Side-chain replacements in an antibody Fv modelled against ribosomal protein uL29

The helical surface of bacterial large ribosomal subunit protein uL29 poses a mixed chemical problem. Arginines and lysines lie beside exposed hydrophobic side chains, with acidic residues further along, so a binder must accommodate charge and nonpolar surface within one footprint. All structures and outcomes described here were computed, and represent predictions of binding rather than measurements.

Target sequence: MKVKELRELTLEDLKSRISETRKELVDLRFQHAMRKLENTAKLKSTRRSLSRMLTVEAEMLDQAKEESSK

Starting Fv: VH: EVQLVESGGGLVQPGKSLKLSCEASGFTFSDFDMHWVRQAPGRGLESVAYILDNGGVQKYADAVKGRFTVSRDNAKNLLFLQMNILKSEDTAMYYCARDEDLTFYWGQGTMVTVSS VL: DIQMTQSPSSLPASLGDRVTINCQASQDVEKFVNWYQQKPGKAPKLLIYYTSKLADGVPSRFSGSGSGRDSSFTISSLESEDIGSYYCQQSFELPYTFGPGTKLEIK

Computed backbone of the complex, before any changes:
């Protein structure tokens, strides 16, 4: 999911997607350790996806803080 | 072989500054989030700082907010912790840790002692 | 920040004993709990991740369970090399915080 699309989510929806992606990383790590992971590039792409989500989450938290300080 | 080597620890006076480094090797450093974790002598583990794989997000423990800054240089495989306004409570072994999909792989640590 | 607690803080045990350490989070962390072993003078070592999954090369006498706010770590039959301190860690929300530790000693 591109950063532009992530910015259109609510903070709650974004947090849910972050949780889902973290669970996916656990599963991919487990599959890799068991030598069942055929597409090892999936692990890297999932880390990159999580990195984008965490970046957007930080932006949303900063915006929420600015609005609440009036 | 995955290695994390911390350096820059030492004895410093309260109120002074110190910069720690961690040199990473044996893996693609820019693919991983990184952490600093400390352990006071005879005490437990305490998270200090977090930095996203591209350096774009940092998070800090409350005890160090405003005093410590985490940064990274992905071209040189280096993680840094700038520690300002040091207090005796900051005395600890400081570990660099690689975030390996929500778990930590640890360096061996560098000792920081803050004492007058 | 999510606070983690552990019990007991110190655990004397005999070789061959079944040992259990409990961990509690200040909020629901689902199954995002890890367990580390730290031997004196050494860096911590990962034993268990995601509540119950064994890290590579970790003996099957180690296990973990739980969900939500409560998790536990068990050594089914204590061996002499298991001496050290044990820490739970939540990986649900940054910063990933640790329990205060349990010092495991052979009596």
């Amino acid at each position: 999911m591109k950063v532009k699309e992530l910015r259109e989510l609510t903070l709650e929806d974004l947090k849910s997607r972050i949780s889902e992606t973290r669970k996916e990383l656990v599963d991919l790590r487990f599959q890799h350790a068991m030598r069942k992971l055929e597409n090892t590039a999936k692990l890297k792409s999932t880390r990159r996806s999580l990195s984008r989500m965490l970046t957007v989450e930080a932006e949303m938290l900063d915006q929420a803080k600015e609005e609440s300080s009036k | 072989e995955v290695q994390l080597v911390e350096s820059g620890g030492g004895l410093v006076q309260p109120g002074k500054s110190l910069k720690l480094s961690c040199e990473a090797s044996g893996f693609t450093f820019s693919d991983f989030d990184m952490h600093w974790v400390r352990q006071a002598p005879g005490r437990g583990l305490e998270s200090v700082a977090y930095i996203l794989d591209n350096g774009g997000v940092q998070k800090y423990a409350d005890a160090v907010k405003g005093r410590f800054t985490v940064s990274r240089d992905n071209a040189k495989n280096l993680l840094f912790l700038q520690m300002n306004i040091l207090k005796s409570e900051d005395t600890a072994m400081y570990y660099c840790a690689r975030d390996e999909d929500l778990t930590f792989y640890w360096g061996q640590g560098t000792m920081v002692t803050v004492s007058s | 920040d999510i606070q983690m607690t552990q019990s007991p803080s110190s655990l004397p045990a005999s070789l061959g004993d079944r040992v259990t350490i409990n961990c509690q989070a200040s909020q629901d962390v689902e199954k995002f709990v890890n367990w580390y072993q730290q031997k004196p003078g050494k860096a911590p070592k990962l034993l268990i991740y995601y509540t119950s999954k064994l890290a590579d090369g970790v003996p099957s006498r180690f296990s973990g369970s739980g969900s939500g706010r409560d998790s536990s770590f068990t050594i089914s039959s204590l061996e002499s090399e298991d001496i050290g301190s044990y820490y739970c860690q939540q990986s649900f929300e940054l910063p990933y915080t640790f329990g205060p530790g349990t010092k495991l000693e052979i009596k």

Numbering runs sequentially along each chain rather than following an antibody scheme. Antibody residues are labelled heavy-chain or light-chain, and all others belong to the target. Each design was built on, and compared with, the best so far, termed the current lead.

The first design combined heavy-chain D101->H and T103->D in CDR-H3 with light-chain K53->Y in CDR-L2. The predicted effect was positive, and it became the current lead. The histidine kept the old aspartate's contact with target L25 and lay against R47 in place of a salt bridge. The new aspartate turned a hydrogen bond with R29 into a salt bridge, while the tyrosine covered V26 and F30, as the lysine had. Charge pairing and an aromatic ring on a hydrophobic patch were both plausible benefits, but could not be separated.

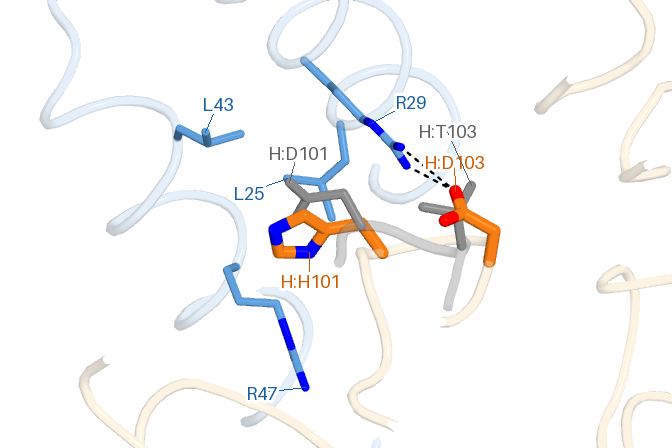
Heavy-chain D101->H and T103->D near target L25, R29, L43 and R47, with old side chains gray, new ones orange and target residues blue. Each close-up shows one of several predicted models, with close polar atoms joined by dashes; the description keeps to bonds found in a majority of the models.

Heavy-chain L52->S in CDR-H2, together with light-chain S91->K in CDR-L3, had a strongly negative predicted effect. The leucine had rested on target S51 and L54, and the serine's backbone had hydrogen-bonded to R22. The variant could not be placed reliably, so lost nonpolar bulk and a positive charge near R22 remained only possible causes.

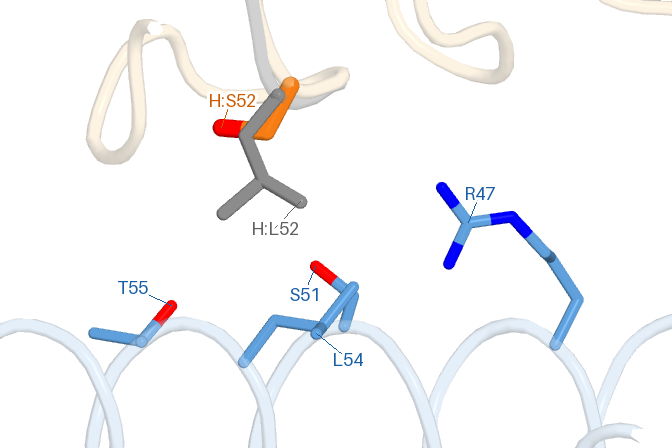
Heavy-chain L52->S, superimposed on the lead's pose, with target R47, S51, L54 and T55.

For heavy-chain D31->L in CDR-H1 with L52->W, the predicted effect was strongly negative. No dependable binding mode emerged. The replacements removed the acid that had paired with target K44 and introduced a large indole that may have crowded the helix around S51 and L54.

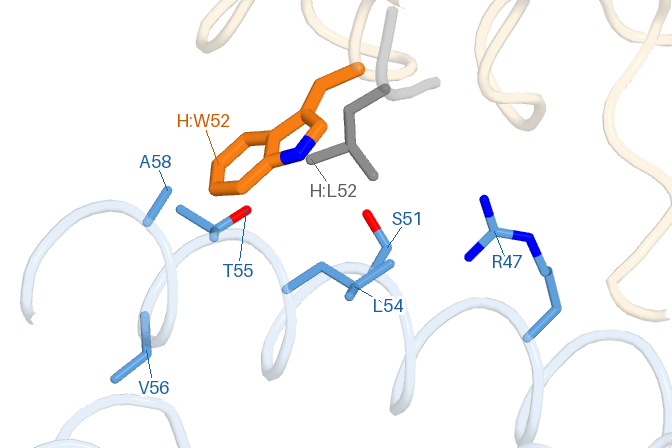
Heavy-chain L52->W, overlaid on the lead's pose, with target R47, S51, L54, T55, V56 and A58.

The next design carried heavy-chain D31->V and D53->S with light-chain F32->Y, and the predicted effect was negative. The valine offered a backbone hydrogen bond to target S51 instead of the K44 salt bridge, and the serine only grazed T55 where aspartate had bonded to S51. The tyrosine kept R22 but lost K23, whose salt bridge with light-chain E30 also disappeared. Weaker charge pairing may have contributed.

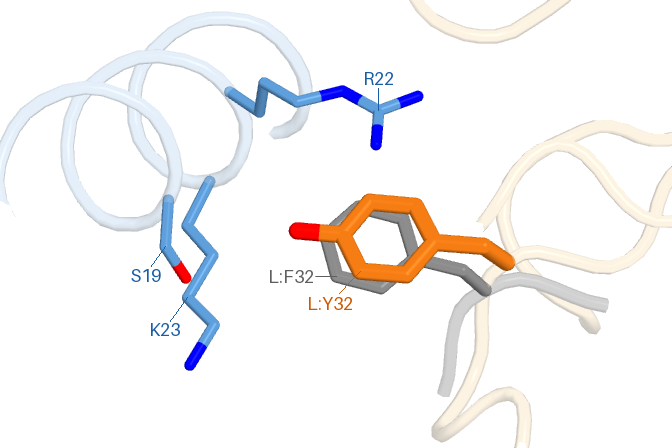
Light-chain F32->Y beside target S19, R22 and K23.

Heavy-chain H101->L alone gave a negative predicted effect. Leucine touched target L25 and R47 just as histidine had, so the contacts did not explain the difference.

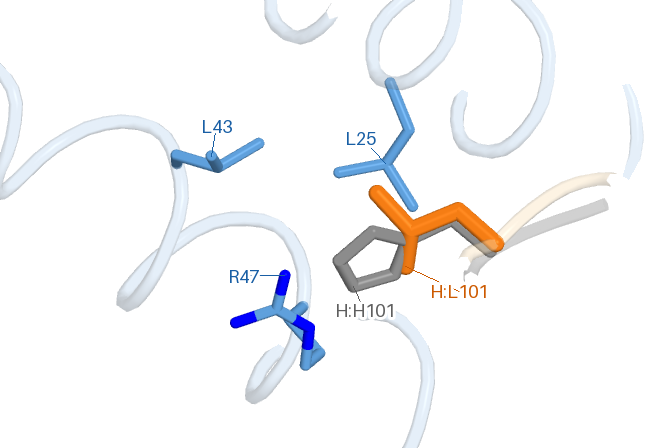
Heavy-chain H101->L among target L25, L43 and R47.

Combining heavy-chain L52->Y with light-chain E30->M and Y50->W produced a large negative predicted effect. The complex was too uncertain to interpret. Larger rings replaced side chains that had met target S51, L54 and V26, and methionine could not retain the K23 salt bridge, so crowding or lost charge could have been responsible.

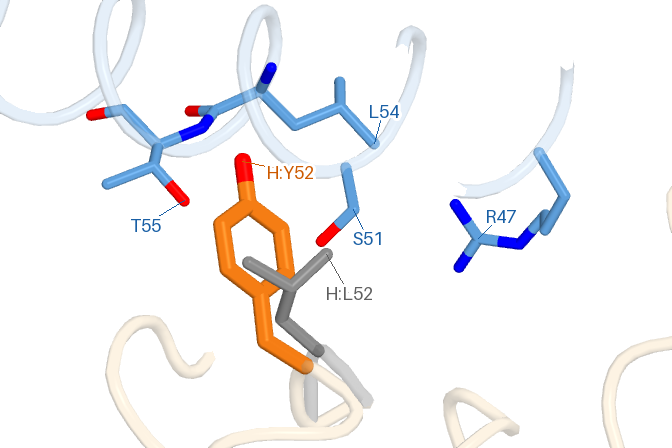
Heavy-chain L52->Y, placed on the lead's pose, with target R47, S51, L54 and T55.

With light-chain E30->R, Y49->R and Y50->N, the predicted effect was markedly negative. Again no trustworthy pose was obtained. The original residues had paired with target K23 and lain against R29 and V26, respectively. Arginines facing basic residues would be expected to repel them, and asparagine offers valine little nonpolar surface.

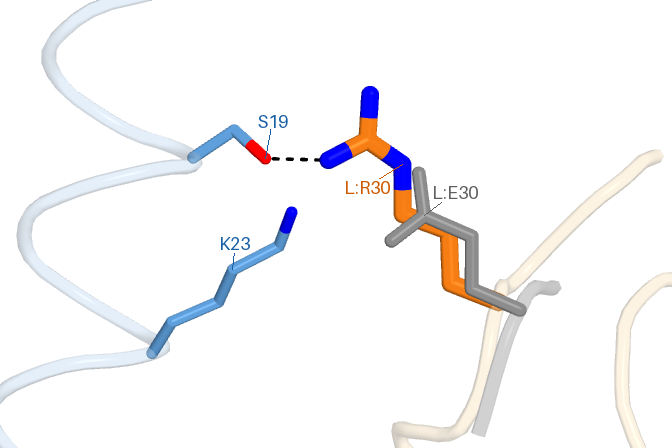
Light-chain E30->R with target S19 and K23.

Heavy-chain D53->H, N54->E and D103->I together had a strongly negative predicted effect. Histidine touched target S51 without the former hydrogen bond, and glutamate found no stable partner where asparagine had brushed S51 and T55. Isoleucine still met R29 but could not pair with its charge, and the backbone bond from light-chain S91 to R22 was lost. The missing salt bridge was a plausible, though not isolated, cause.

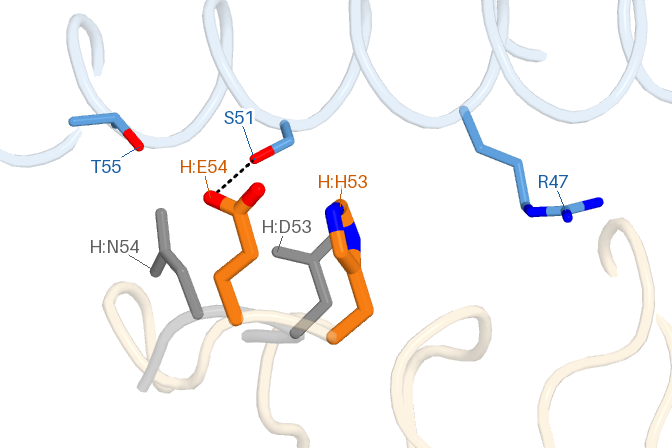
Heavy-chain D53->H and N54->E near target R47, S51 and T55.

The predicted effect of heavy-chain Y50->F with light-chain F32->I was neutral, and the current lead was kept. The heavy-chain ring skimmed target T55 instead of L54, while the isoleucine retained R22 but not K23. The pose shifted, giving heavy-chain D53 salt bridges to R48 and R52 as it lost S51, and heavy-chain L52 left L54. These gains and losses apparently balanced.

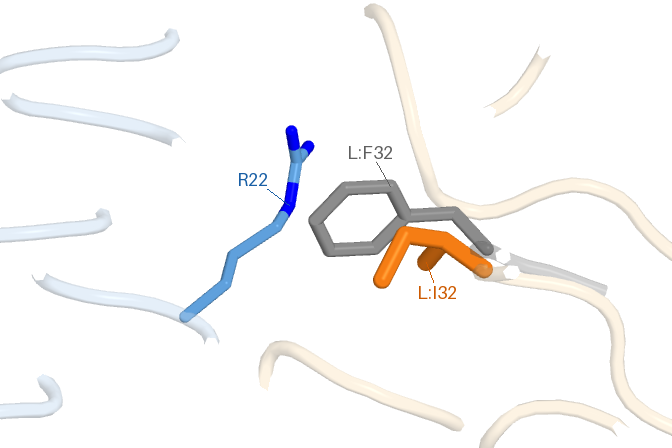
Light-chain F32->I beside target R22, with the earlier binder superimposed on the new pose.

Heavy-chain D33->F in CDR-H1 had a positive predicted effect and was carried forward in the current lead. A salt bridge with target R47 gave way to a phenyl ring against S51 and L54. Heavy-chain K59 gained a salt bridge to D62, and heavy-chain H101 reached L50 and made a backbone hydrogen bond to R22. Heavy-chain D31, L52 and D53 lost their contacts with K44, L54 and S51, respectively. This single replacement suggested that covering the hydrophobic helix face, with the accompanying adjustments, outweighed the polar contacts surrendered.

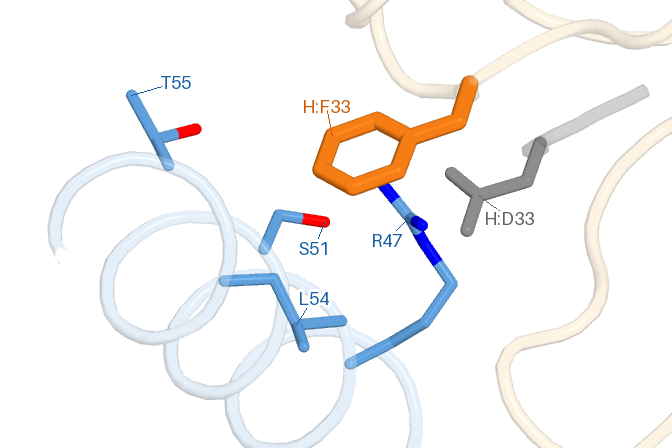
Heavy-chain D33->F with target R47, S51, L54 and T55.

For heavy-chain L52->I with D53->V, the predicted effect was positive, and both entered the current lead. The leucine had by now settled on target T55, whereas isoleucine only brushed T55, A58 and E59. Valine sat against T55, which the aspartate had scarcely reached, and heavy-chain F33 moved from S51 to T55. A small nonpolar group may have suited the threonine's methyl better than a carboxylate, although neither replacement was tested alone.

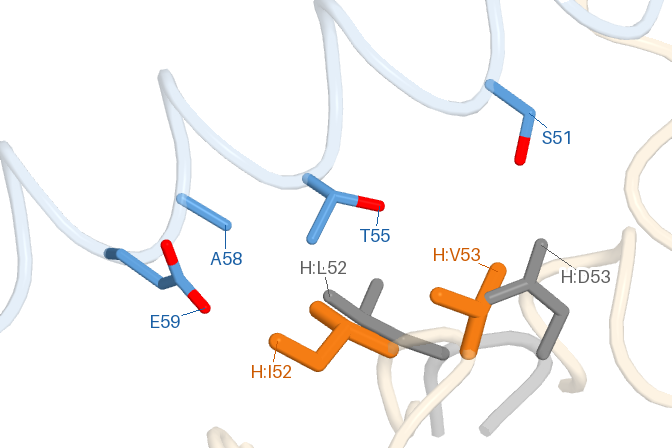
Heavy-chain L52->I and D53->V near target S51, T55, A58 and E59.

Heavy-chain H101->L was then paired with light-chain F32->M, for a neutral predicted effect. Leucine preserved packing with target R47, L50, S51 and L54, but lost L25 and the hydrogen bonds to R22 and R47. Methionine kept R22 but not K23. New backbone bonds from heavy-chain D31 and D99 to R47 may have compensated. The current lead stood.

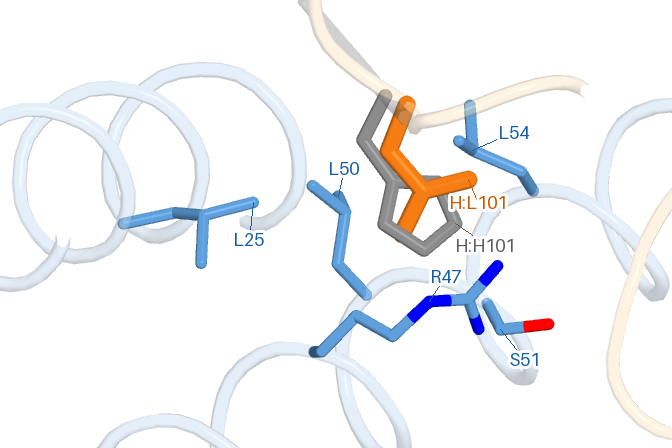
Heavy-chain H101->L among target L25, R47, L50, S51 and L54.

Heavy-chain F32->Y in CDR-H1 made no appreciable predicted difference and was not retained. Phenylalanine had no persistent target contact in the current lead, and tyrosine only grazed R47, consistent with a peripheral position.

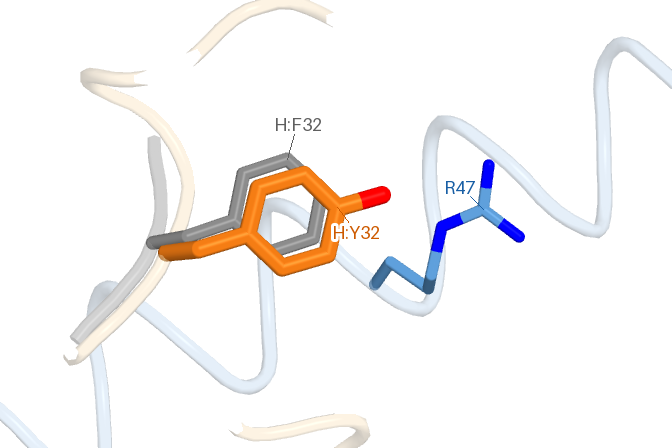
Heavy-chain F32->Y near target R47.

The predicted effect of heavy-chain F104->L in CDR-H3 was neutral, leaving the current lead in place. Neither side chain engaged the target consistently.

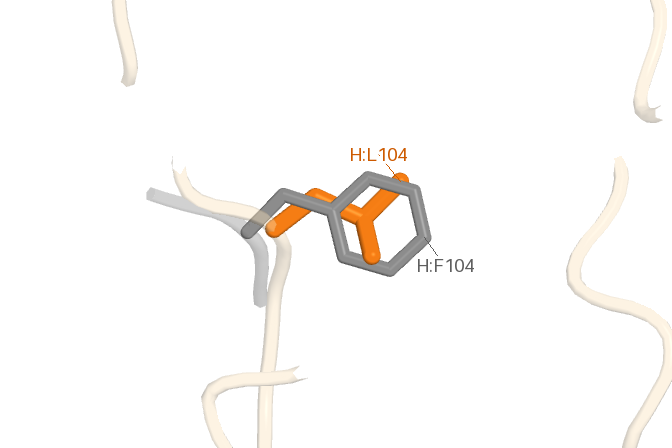
Heavy-chain F104->L, with no target residue close enough to be drawn.

Heavy-chain I52->L and H101->D with light-chain Y53->K, all returns to starting residues, had a large negative predicted effect. Leucine rested on target T55 again. Aspartate formed a salt bridge to R22 but lost the histidine's contacts with R47, S51 and L54, and lysine kept F30 while losing V26. Reduced coverage of nonpolar surface probably outweighed the new ion pair, though the individual contributions were unresolved.

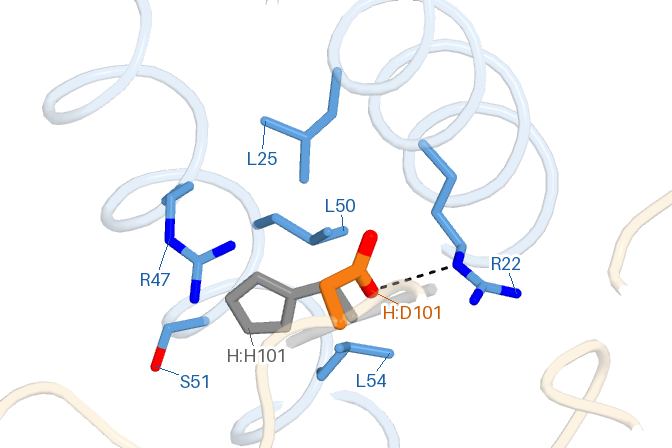
Heavy-chain H101->D with target R22, L25, R47, L50, S51 and L54.

The best design overall carried heavy-chain D33->F, L52->I, D53->V, D101->H and T103->D with light-chain K53->Y. Its predicted improvement over the starting Fv was large, and its interface was modelled with confidence.

Final Fv: VH: EVQLVESGGGLVQPGKSLKLSCEASGFTFSDFFMHWVRQAPGRGLESVAYIIVNGGVQKYADAVKGRFTVSRDNAKNLLFLQMNILKSEDTAMYYCARDEHLDFYWGQGTMVTVSS VL: DIQMTQSPSSLPASLGDRVTINCQASQDVEKFVNWYQQKPGKAPKLLIYYTSYLADGVPSRFSGSGSGRDSSFTISSLESEDIGSYYCQQSFELPYTFGPGTKLEIK

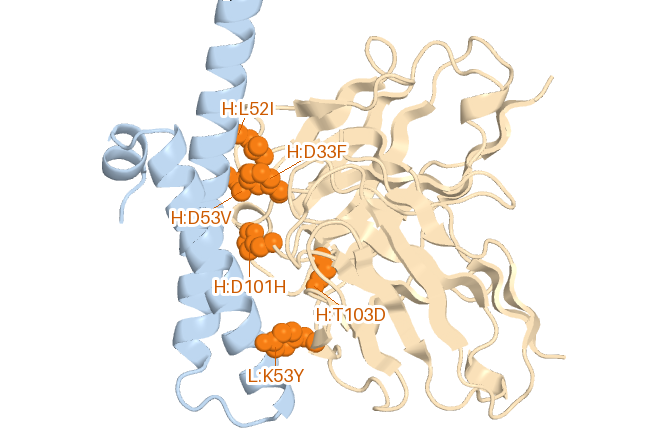
The final complex, with the target pale blue, the binder pale orange and side chains differing from the start as orange spheres.

The predictions favored uncharged side chains over this target's hydrophobic patches and acids beside selected basic residues. Heavy-chain F33, the only gain traced to a single replacement, covered L54 and T55, with the small nonpolar heavy-chain V53 alongside. Heavy-chain H101 spanned both helices, and leucine there was at best neutral. Heavy-chain L102 and the light-chain aromatics F32, Y49, Y50 and Y53 covered the stretch from R22 to F30, although light-chain position 32 tolerated aliphatic residues in combination. Heavy-chain D103, heavy-chain D31 and light-chain E30 paired with R29, R48 and K23, respectively, and heavy-chain K59 with D62.

On the evidence of combined replacements, the predictions disfavored serine or large aromatics at heavy-chain position 52, added positive charge facing R22, K23 or R29, loss of the acid opposite R29, and restored charges at heavy-chain position 101 and light-chain position 53. A salt bridge was not automatically worth keeping where a ring could cover exposed hydrophobic surface instead.